Mutating an antibody Fv against a bacterial GIY-YIG nuclease family protein

The target is a bacterial protein of the GIY-YIG nuclease family, possibly a single domain of a longer chain. The site takes in the start of a helix, neighbouring strands with their loops, and the C-terminal tail.

Target sequence: MDRRQQAEERKRVFSQRYVYLLRCSDGSLYCGISSDPEARLKQHNYGVGAKYTRSRRPCQLVYTEGPYEYGRALSREAAVKKMTKAEKERLLDTTKNRC

Starting Fv: VH: QVQLVQSGAEVKKPGASVKVSCKASGYSYYELRISWVRQAPGQGLEWMGVIYFAGYKNYAQKLQGRVTMTTDTSTSTAYMELRSLRSDDTAVYYCARLYNNYLDVWGQGTTVTVSS VL: DIQMTQSPSSLSASVGDRVTITCRASEDIYVMLSWYQQKPGKAPKLLIYAATTLHTGVPSRFSGSGSGTDFTLTISSLQPEDFATYYCQQSVSRTTFGQGTKLEIK

Predicted starting complex, target first:
Amino acid sequence: MDRRQQAEERKRVFSQRYVYLLRCSDGSLYCGISSDPEARLKQHNYGVGAKYTRSRRPCQLVYTEGPYEYGRALSREAAVKKMTKAEKERLLDTTKNRC
Amino acid sequence: QVQLVQSGAEVKKPGASVKVSCKASGYSYYELRISWVRQAPGQGLEWMGVIYFAGYKNYAQKLQGRVTMTTDTSTSTAYMELRSLRSDDTAVYYCARLYNNYLDVWGQGTTVTVSS
Amino acid sequence: DIQMTQSPSSLSASVGDRVTITCRASEDIYVMLSWYQQKPGKAPKLLIYAATTLHTGVPSRFSGSGSGTDFTLTISSLQPEDFATYYCQQSVSRTTFGQGTKLEIK
């Protein structure tokens, strides 16, 4: 792989994000994006994640999807956030990105 | 650093069941997600399913009805049980940690031999 | 399910060679692909995830490329410890592996 190809692939990797869901202690589902959802889960459970999850700890990582290019991840996150709880629960019951 | 240690080799007859254990050690997180993958002699890798210690599970379609995956969070151990064994279930069975959506830590494998 | 096809099924190479192995998905999986190395009698070992990202501790002679349906694993200068079987794996839904590529010493 030449240097130009290496630089372009580093930029692509840097911009990649997963879309993820956390099951919070109150049974609710929180949707976010991250380059590393497993690492982000730790931040949520330390209380330095998001305001929503801070009061609903501990949280569990129950779904990951991706990675996507940053803009695609944002679009997918927005779509998932518009889902009702029932729709999100159905997403968890599929085989998609639960591998 | 996480390590996965599996139970020992098993020899079974057709029609029996086998239950393989996979214990996480080192930096154990009770919220682990474990995939099970098997490999018949001289063959490639075959995904069997995944279990989340959070209780979610998903099995390969061809194994529905014959496989059960469970966890014990107090011992950080995952289990895979395969019932109604056939000779073509002879394989090495691996557990692997699902990190995000890839398998970054693998157990040493458990050989299961099914013969009459 | 998404089918993953590797080529070649096997190849022979010498230490120092540049080796390429390809993996093709039956549908667009973007970059949701990983590569694994397996030596005889051992568990698979993760090499690359998200098509191009080297896993921690993997030597820089390994590289991955591709997106969509066509992916390549390259070893820039083959070492004795690289003789193994290599598998690709899609992570879009219900994991499927390629059939494997056996890399043998010439």

Numbering is sequential along each chain. Antibody residues carry a VH or VL label, and unlabelled residues belong to the target. All structures and effects described here were predicted by a model rather than measured, and real binding may differ.

1. The first variant took VL valine 92 to phenylalanine and VL serine 93 to glycine, a change predicted to reduce affinity sharply relative to the starting design. Both CDR-L3 residues had only grazed the tail, the valine at Lys96 and Asn97 and the serine at Asn97. The model could not place the variant with confidence. A bulky ring beside a flexible glycine may have disturbed the loop, but those faint contacts hardly explained the loss.

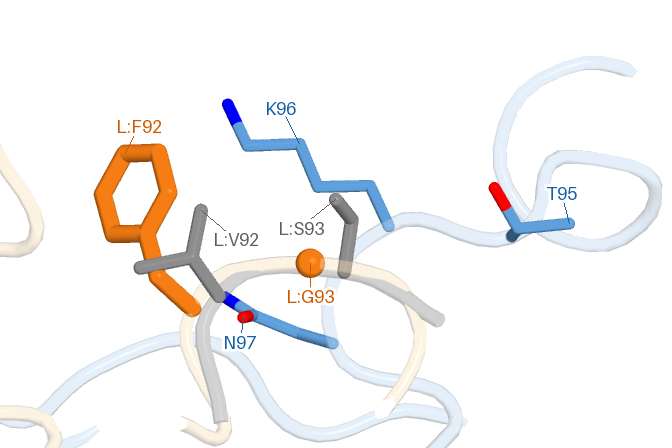
VL valine 92 to phenylalanine and serine 93 to glycine, overlaid on the earlier pose near Thr95, Lys96 and Asn97, with old side chains gray, new ones orange and target residues blue. These views use one predicted model apiece and draw its polar contacts as dashes; the discussion ignores those that don't recur across predictions.

2. With VH tyrosine 99 changed to leucine and VL threonine 52 to lysine, the Fv was expected to bind much less strongly. In CDR-H3, the tyrosine had hydrogen bonded to Asp36 and packed against Asp36 and Glu38, whereas the CDR-L2 threonine merely brushed Glu9, Arg12 and Val13. No reliable complex emerged. Leucine has no hydroxyl to offer a carboxylate, making it the likelier cause, though the lysine may have contributed.

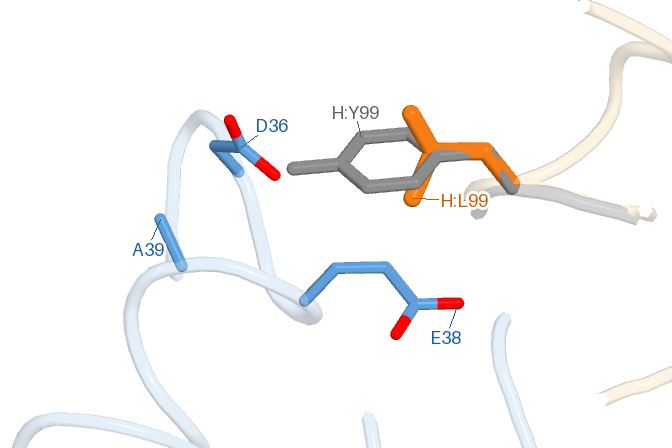
VH tyrosine 99 to leucine, overlaid on the earlier pose beside Asp36, Glu38 and Ala39.

3. According to the model, VH asparagine 100 to methionine likely diminished binding severely. This CDR-H3 asparagine had packed on Tyr18 and Pro37, hydrogen bonded to Asp36 and the Glu38 backbone, and used its own backbone to bond with Glu38 and Thr64. The variant had no dependable pose. Methionine is longer and lacks the amide, so it probably could not sustain that polar network at the start of the helix.

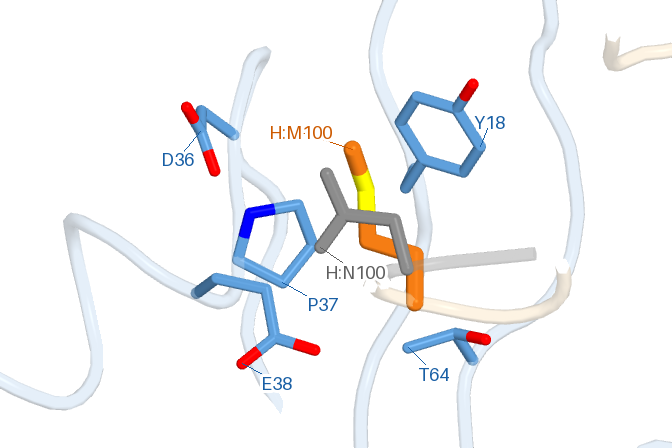
VH asparagine 100 to methionine, with Tyr18, Asp36, Pro37, Glu38 and Thr64.

4. The VL valine 31 to aspartate variant showed greatly reduced predicted binding. The valine, in CDR-L1, had rested on Pro67, and with aspartate the docking became uncertain. A proline ring offers a carboxylate nothing to pair with, so the likely cost was shedding water from a charge while giving up a nonpolar contact.

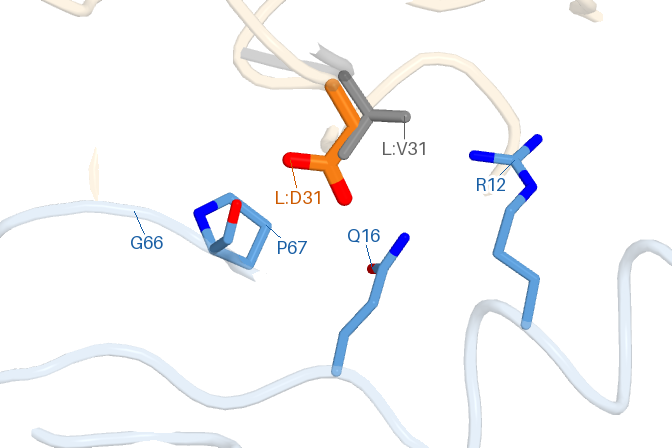
VL valine 31 to aspartate, overlaid on the earlier pose near Arg12, Gln16, Gly66 and Pro67.

5. With VH lysine 57 to threonine and VL serine 93 to arginine, the modelled association seemed to improve, and this variant became the current lead. In CDR-H2, the lysine had skimmed Arg98, and the threonine skimmed Lys96 instead. The new arginine made no consistent contact where serine had grazed Asn97. Nearby, VL Arg94 gained packing on Asn97, while VH Ala54 loosened from Gln60. Removing a positive charge near the basic tail may have helped, but the contacts did not clearly account for the gain or assign it to either mutation.

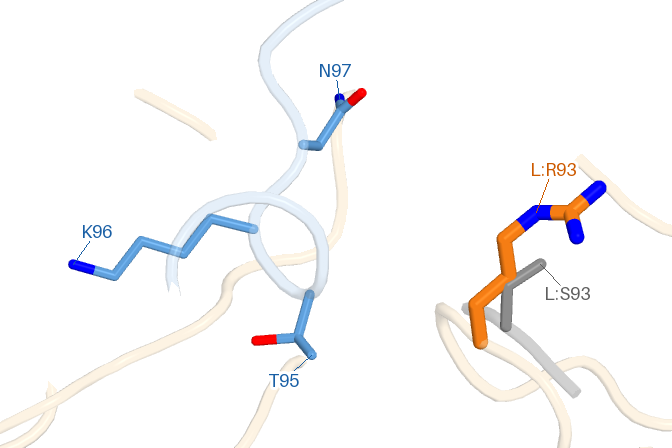
VL serine 93 to arginine, with Thr95, Lys96 and Asn97.

6. Taking VH alanine 54 to methionine together with VH tyrosine 99 to arginine was predicted to lower affinity relative to the current lead. Locally, both looked reasonable. Methionine packed on Gln60, which alanine had only just reached, and arginine replaced the tyrosine's hydrogen bond to Asp36 with a salt bridge while still lying against Glu38. However, the ring's packing on Asp36 was gone, and VH Asn100 no longer packed on Glu38. Charge pairing may have been a poor exchange for the ring's fit, although the methionine could also have been responsible.

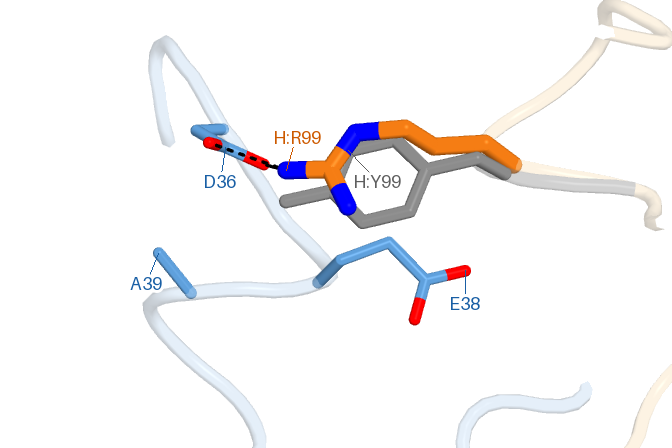
VH tyrosine 99 to arginine, with Asp36, Glu38 and Ala39.

7. Given VH arginine 33 to lysine and VL threonine 53 to leucine, the Fv was expected to bind far less strongly. Lysine kept the CDR-H1 salt bridge to Glu38 but lost the arginine's packing on Leu61. In CDR-L2, a glancing contact with Val13 became one with Pro67. The pose shifted, parting VH Tyr52 from Val62 and VL Met32 from Tyr68, and breaking the VH Asn100 backbone bond to Thr64. Arginine's broad, flat guanidinium may have helped seat the Fv in a way that charge alone could not, but it was not tested separately.

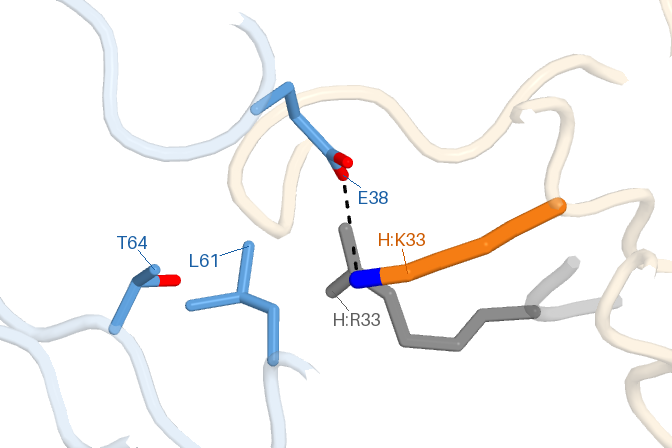
VH arginine 33 to lysine, with Glu38, Leu61 and Thr64.

8. From the model, VH arginine 33 to asparagine with VH leucine 98 to phenylalanine likely weakened binding greatly. No trustworthy pose was found. Short, neutral asparagine could not reproduce the salt bridge to Glu38 and would probably fall short of Leu61. The leucine, at the base of CDR-H3, had scarcely touched Glu38, so any harm from the larger ring may have come through crowding of the loop.

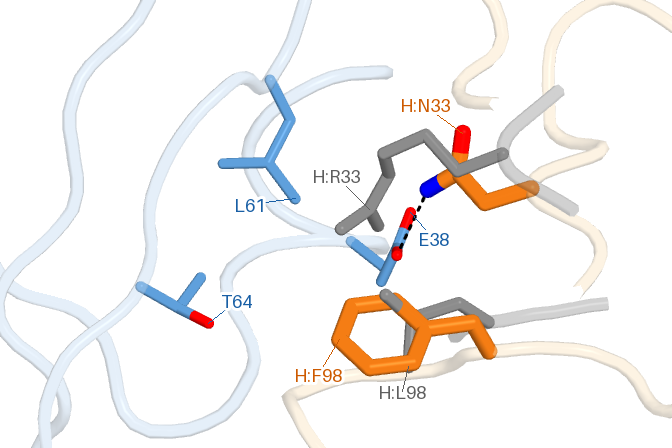
VH arginine 33 to asparagine and leucine 98 to phenylalanine, with Glu38, Leu61 and Thr64.

9. The variant combining VH tyrosine 56 to isoleucine with VH leucine 98 to phenylalanine showed much poorer predicted binding. In the current lead, the CDR-H2 tyrosine lay loosely against Val62, Leu92 and Lys96, and the leucine grazed Glu38. Again the complex could not be modelled confidently. The phenylalanine, shared with the previous variant, was a suspect, but replacing a flat ring with branched isoleucine could also have mattered.

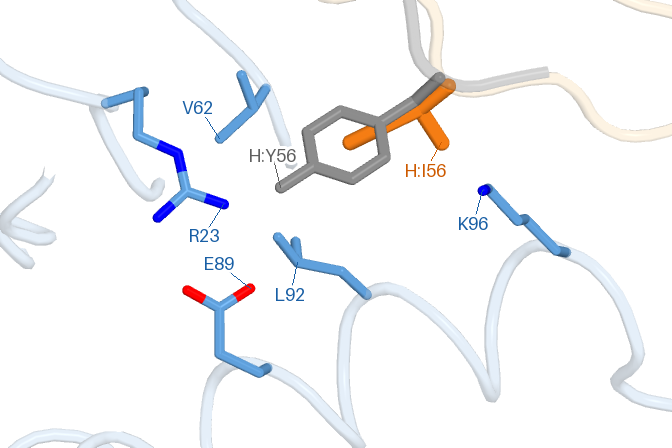
VH tyrosine 56 to isoleucine, with Arg23, Val62, Glu89, Leu92 and Lys96.

10. With VL alanine 50 to leucine and VL serine 91 to asparagine, the modelled association seemed to deteriorate badly. The CDR-L2 alanine had sat against Pro67, while the CDR-L3 serine had no lasting contact with the target. The variant found no convincing placement. Leucine may have been too large for a space suited to a methyl group, though an indirect effect of the asparagine remained possible.

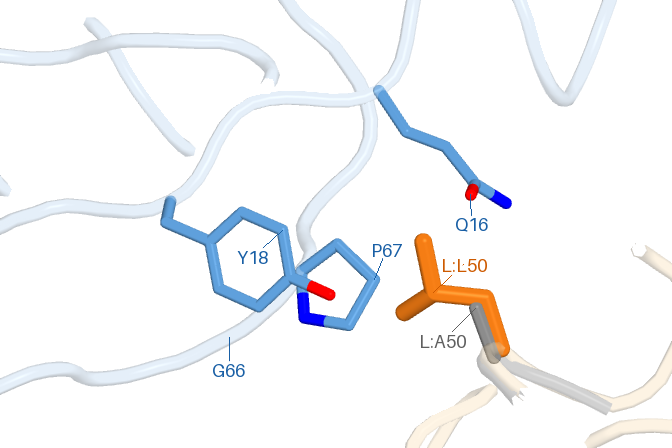
VL alanine 50 to leucine, overlaid on the earlier pose near Gln16, Tyr18, Gly66 and Pro67.

11. VH asparagine 100 to methionine, now made in the current lead, was predicted to be an affinity-reducing change. This time a shifted pose was obtained. Methionine packed on Tyr18, Asp36 and Pro37 and kept its backbone bond to Glu38, but the amide's hydrogen bonds and the backbone bond to Thr64 disappeared. VH Tyr99 also lost packing on Asp36, and VL Arg94 on Asn97. A new salt bridge from VH Glu31 to Lys42 and packing of VH Tyr52 on Leu61 did not compensate. Both methionine variants thus suggested that this position needed hydrogen bonding more than nonpolar bulk.

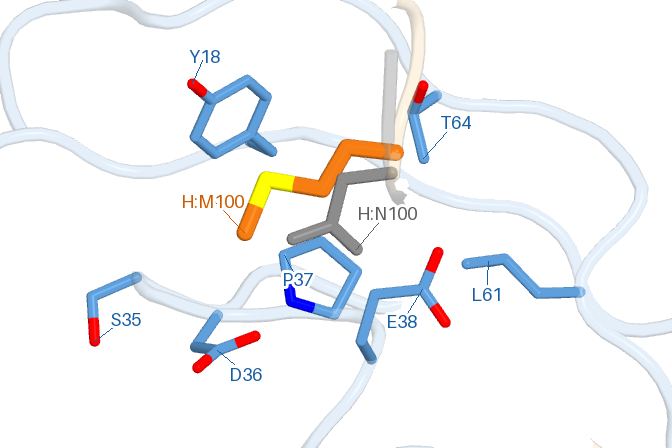
VH asparagine 100 to methionine, with Tyr18, Asp36, Pro37, Glu38, Leu61 and Thr64.

12. Changed from VH asparagine 101 to aspartate, the Fv was expected to bind much less strongly. This CDR-H3 asparagine had hydrogen bonded to the Gly66 backbone, and without it the model settled on no reliable arrangement. The two side chains are almost the same shape, which pointed to chemistry. If the amide was donating to the backbone carbonyl, aspartate would have put a negative charge there with no hydrogen to give.

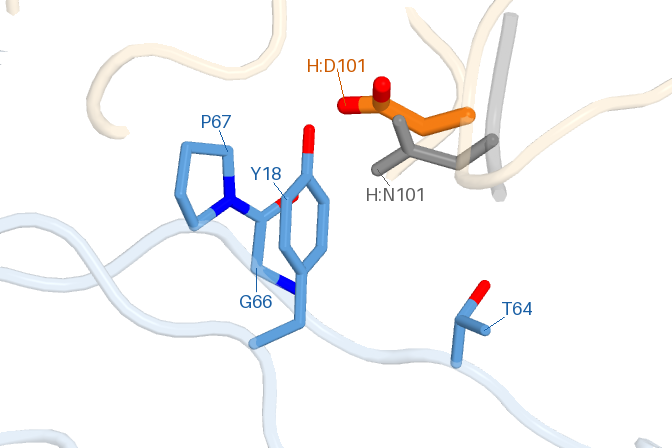
VH asparagine 101 to aspartate, overlaid on the earlier pose near Tyr18, Thr64, Gly66 and Pro67.

13. By the model's account, VL alanine 50 to valine likely diminished binding drastically. Alanine's close contact with Pro67 gave way to an uncertain pose. Here the position was tested alone, and valine adds only a pair of methyl groups. Together with the earlier leucine variant, this suggested very little spare room against the proline.

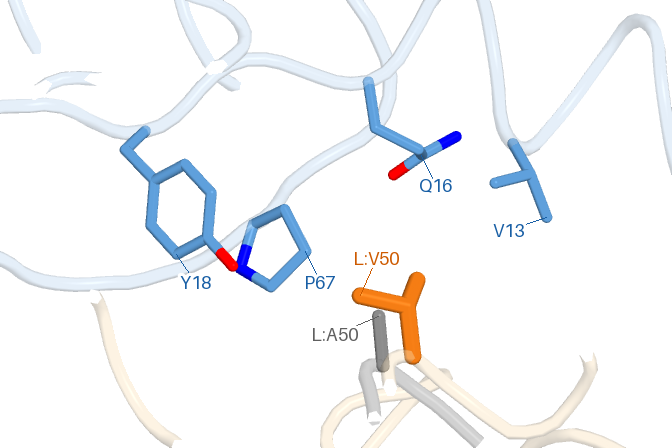
VL alanine 50 to valine, with Val13, Gln16, Tyr18 and Pro67.

14. The variant with VH alanine 54 to glycine and VH asparagine 58 to lysine showed improved predicted binding and became the current lead. The pose shifted, and CDR-H2 engaged the tail differently. Where alanine had grazed Gln60, glycine bonded through its backbone to Lys96. The asparagine had packed on Lys96 and bonded to the Asn97 backbone, whereas lysine lay along Asp93 and Thr94. VH Gly55 and VH Thr57 gained backbone-to-backbone hydrogen bonds with Asn97 and Thr95 respectively, and the threonine's side chain also bonded to the Thr95 backbone. VL Arg94 lost its packing on Asn97. Glycine's flexibility may have allowed this strand-like pairing, and lysine suited the acidic Asp93, but their contributions could not be separated.

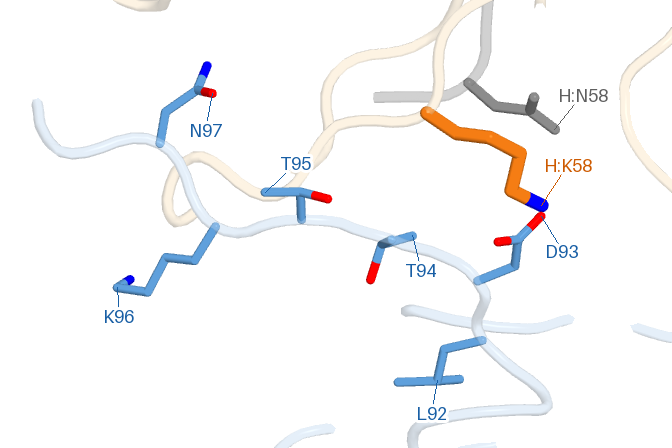
VH asparagine 58 to lysine, with Leu92, Asp93, Thr94, Thr95, Lys96 and Asn97.

15. With VH glutamate 31 to isoleucine and VH tyrosine 99 to threonine, the modelled association seemed to deteriorate markedly. In CDR-H1, isoleucine packed on Leu41 as glutamate had. Threonine, however, lost the tyrosine's contacts with Asp36 and only brushed Glu38, while VH Asn100 lost its hydrogen bond to Asp36 and its packing on Glu38. Threonine's hydroxyl probably sat too close to the backbone to reach. As with arginine, replacing the ring coincided with a loosening of its neighbour, although the isoleucine could not be excluded as a cause.

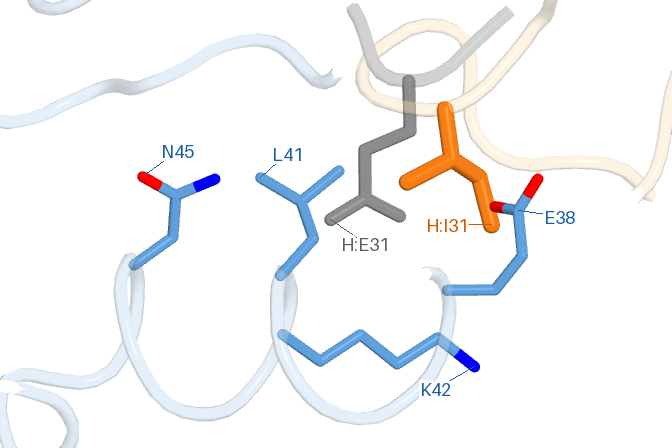
VH glutamate 31 to isoleucine, with Glu38, Leu41, Lys42 and Asn45.

16. VL valine 31 to leucine was predicted to be an affinity-enhancing change and was kept. Leucine packed on Pro67 as valine had, while VL Tyr30 gave up its contact with that proline. Across the interface, VH Tyr30 gained packing on Pro58, VH Asn101 gained it on Thr64, and VH Glu31 moved from Leu41 to Lys42. The longer nonpolar side chain may have seated the Fv a little differently, consistent with the poor result for aspartate here.

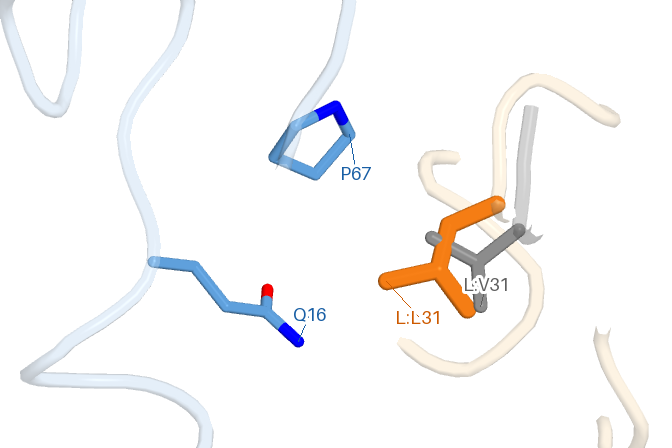
VL valine 31 to leucine, with Gln16 and Pro67.

That last variant was the best overall, with a confidently modelled interface and predicted binding far better than at the start. It carried VH Gly54, Thr57 and Lys58, together with VL Leu31 and Arg93.

Final Fv: VH: QVQLVQSGAEVKKPGASVKVSCKASGYSYYELRISWVRQAPGQGLEWMGVIYFGGYTKYAQKLQGRVTMTTDTSTSTAYMELRSLRSDDTAVYYCARLYNNYLDVWGQGTTVTVSS VL: DIQMTQSPSSLSASVGDRVTITCRASEDIYLMLSWYQQKPGKAPKLLIYAATTLHTGVPSRFSGSGSGTDFTLTISSLQPEDFATYYCQQSVRRTTFGQGTKLEIK

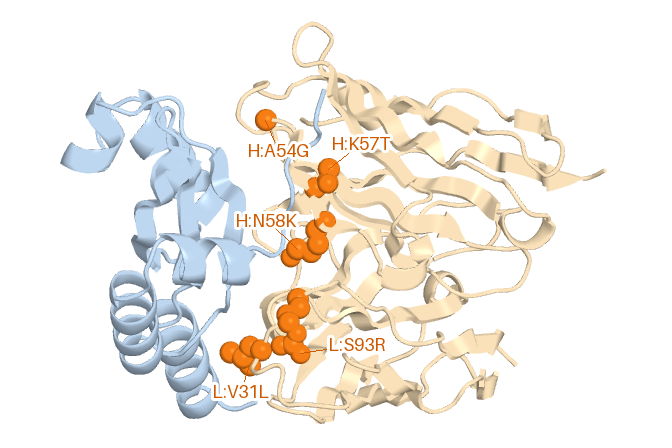
The final complex, with the target pale blue, the Fv pale orange and side chains that differ from the start as orange spheres.

Around Asp36 and Glu38, the predictions favored precisely placed polar groups: the amide of VH Asn100, the ring and hydroxyl of VH Tyr99, and VH Arg33 bridging to Glu38 while packing on Leu61. The case for the tyrosine and arginine was less direct, since neither was mutated alone. The Gly66 backbone was best served by the neutral amide of VH Asn101. Pro67 called for nonpolar partners of the proper size, leucine at VL 31 and nothing larger than alanine at VL 50, with VL Tyr30 and VL Met32 covering Tyr68. At the tail, the model favored backbone pairing with a glycine-containing CDR-H2, supported by VH Thr57, VH Lys58 and a salt bridge from VL Arg94 to Asp93.

The predictions argued against acidic side chains facing Gly66 or Pro67, extra bulk at VL 50 and probably VH 98, and trading CDR-H3 hydrogen bonds for nonpolar packing. Nor was a salt bridge to Asp36 or Glu38 enough when the packing around it was lost.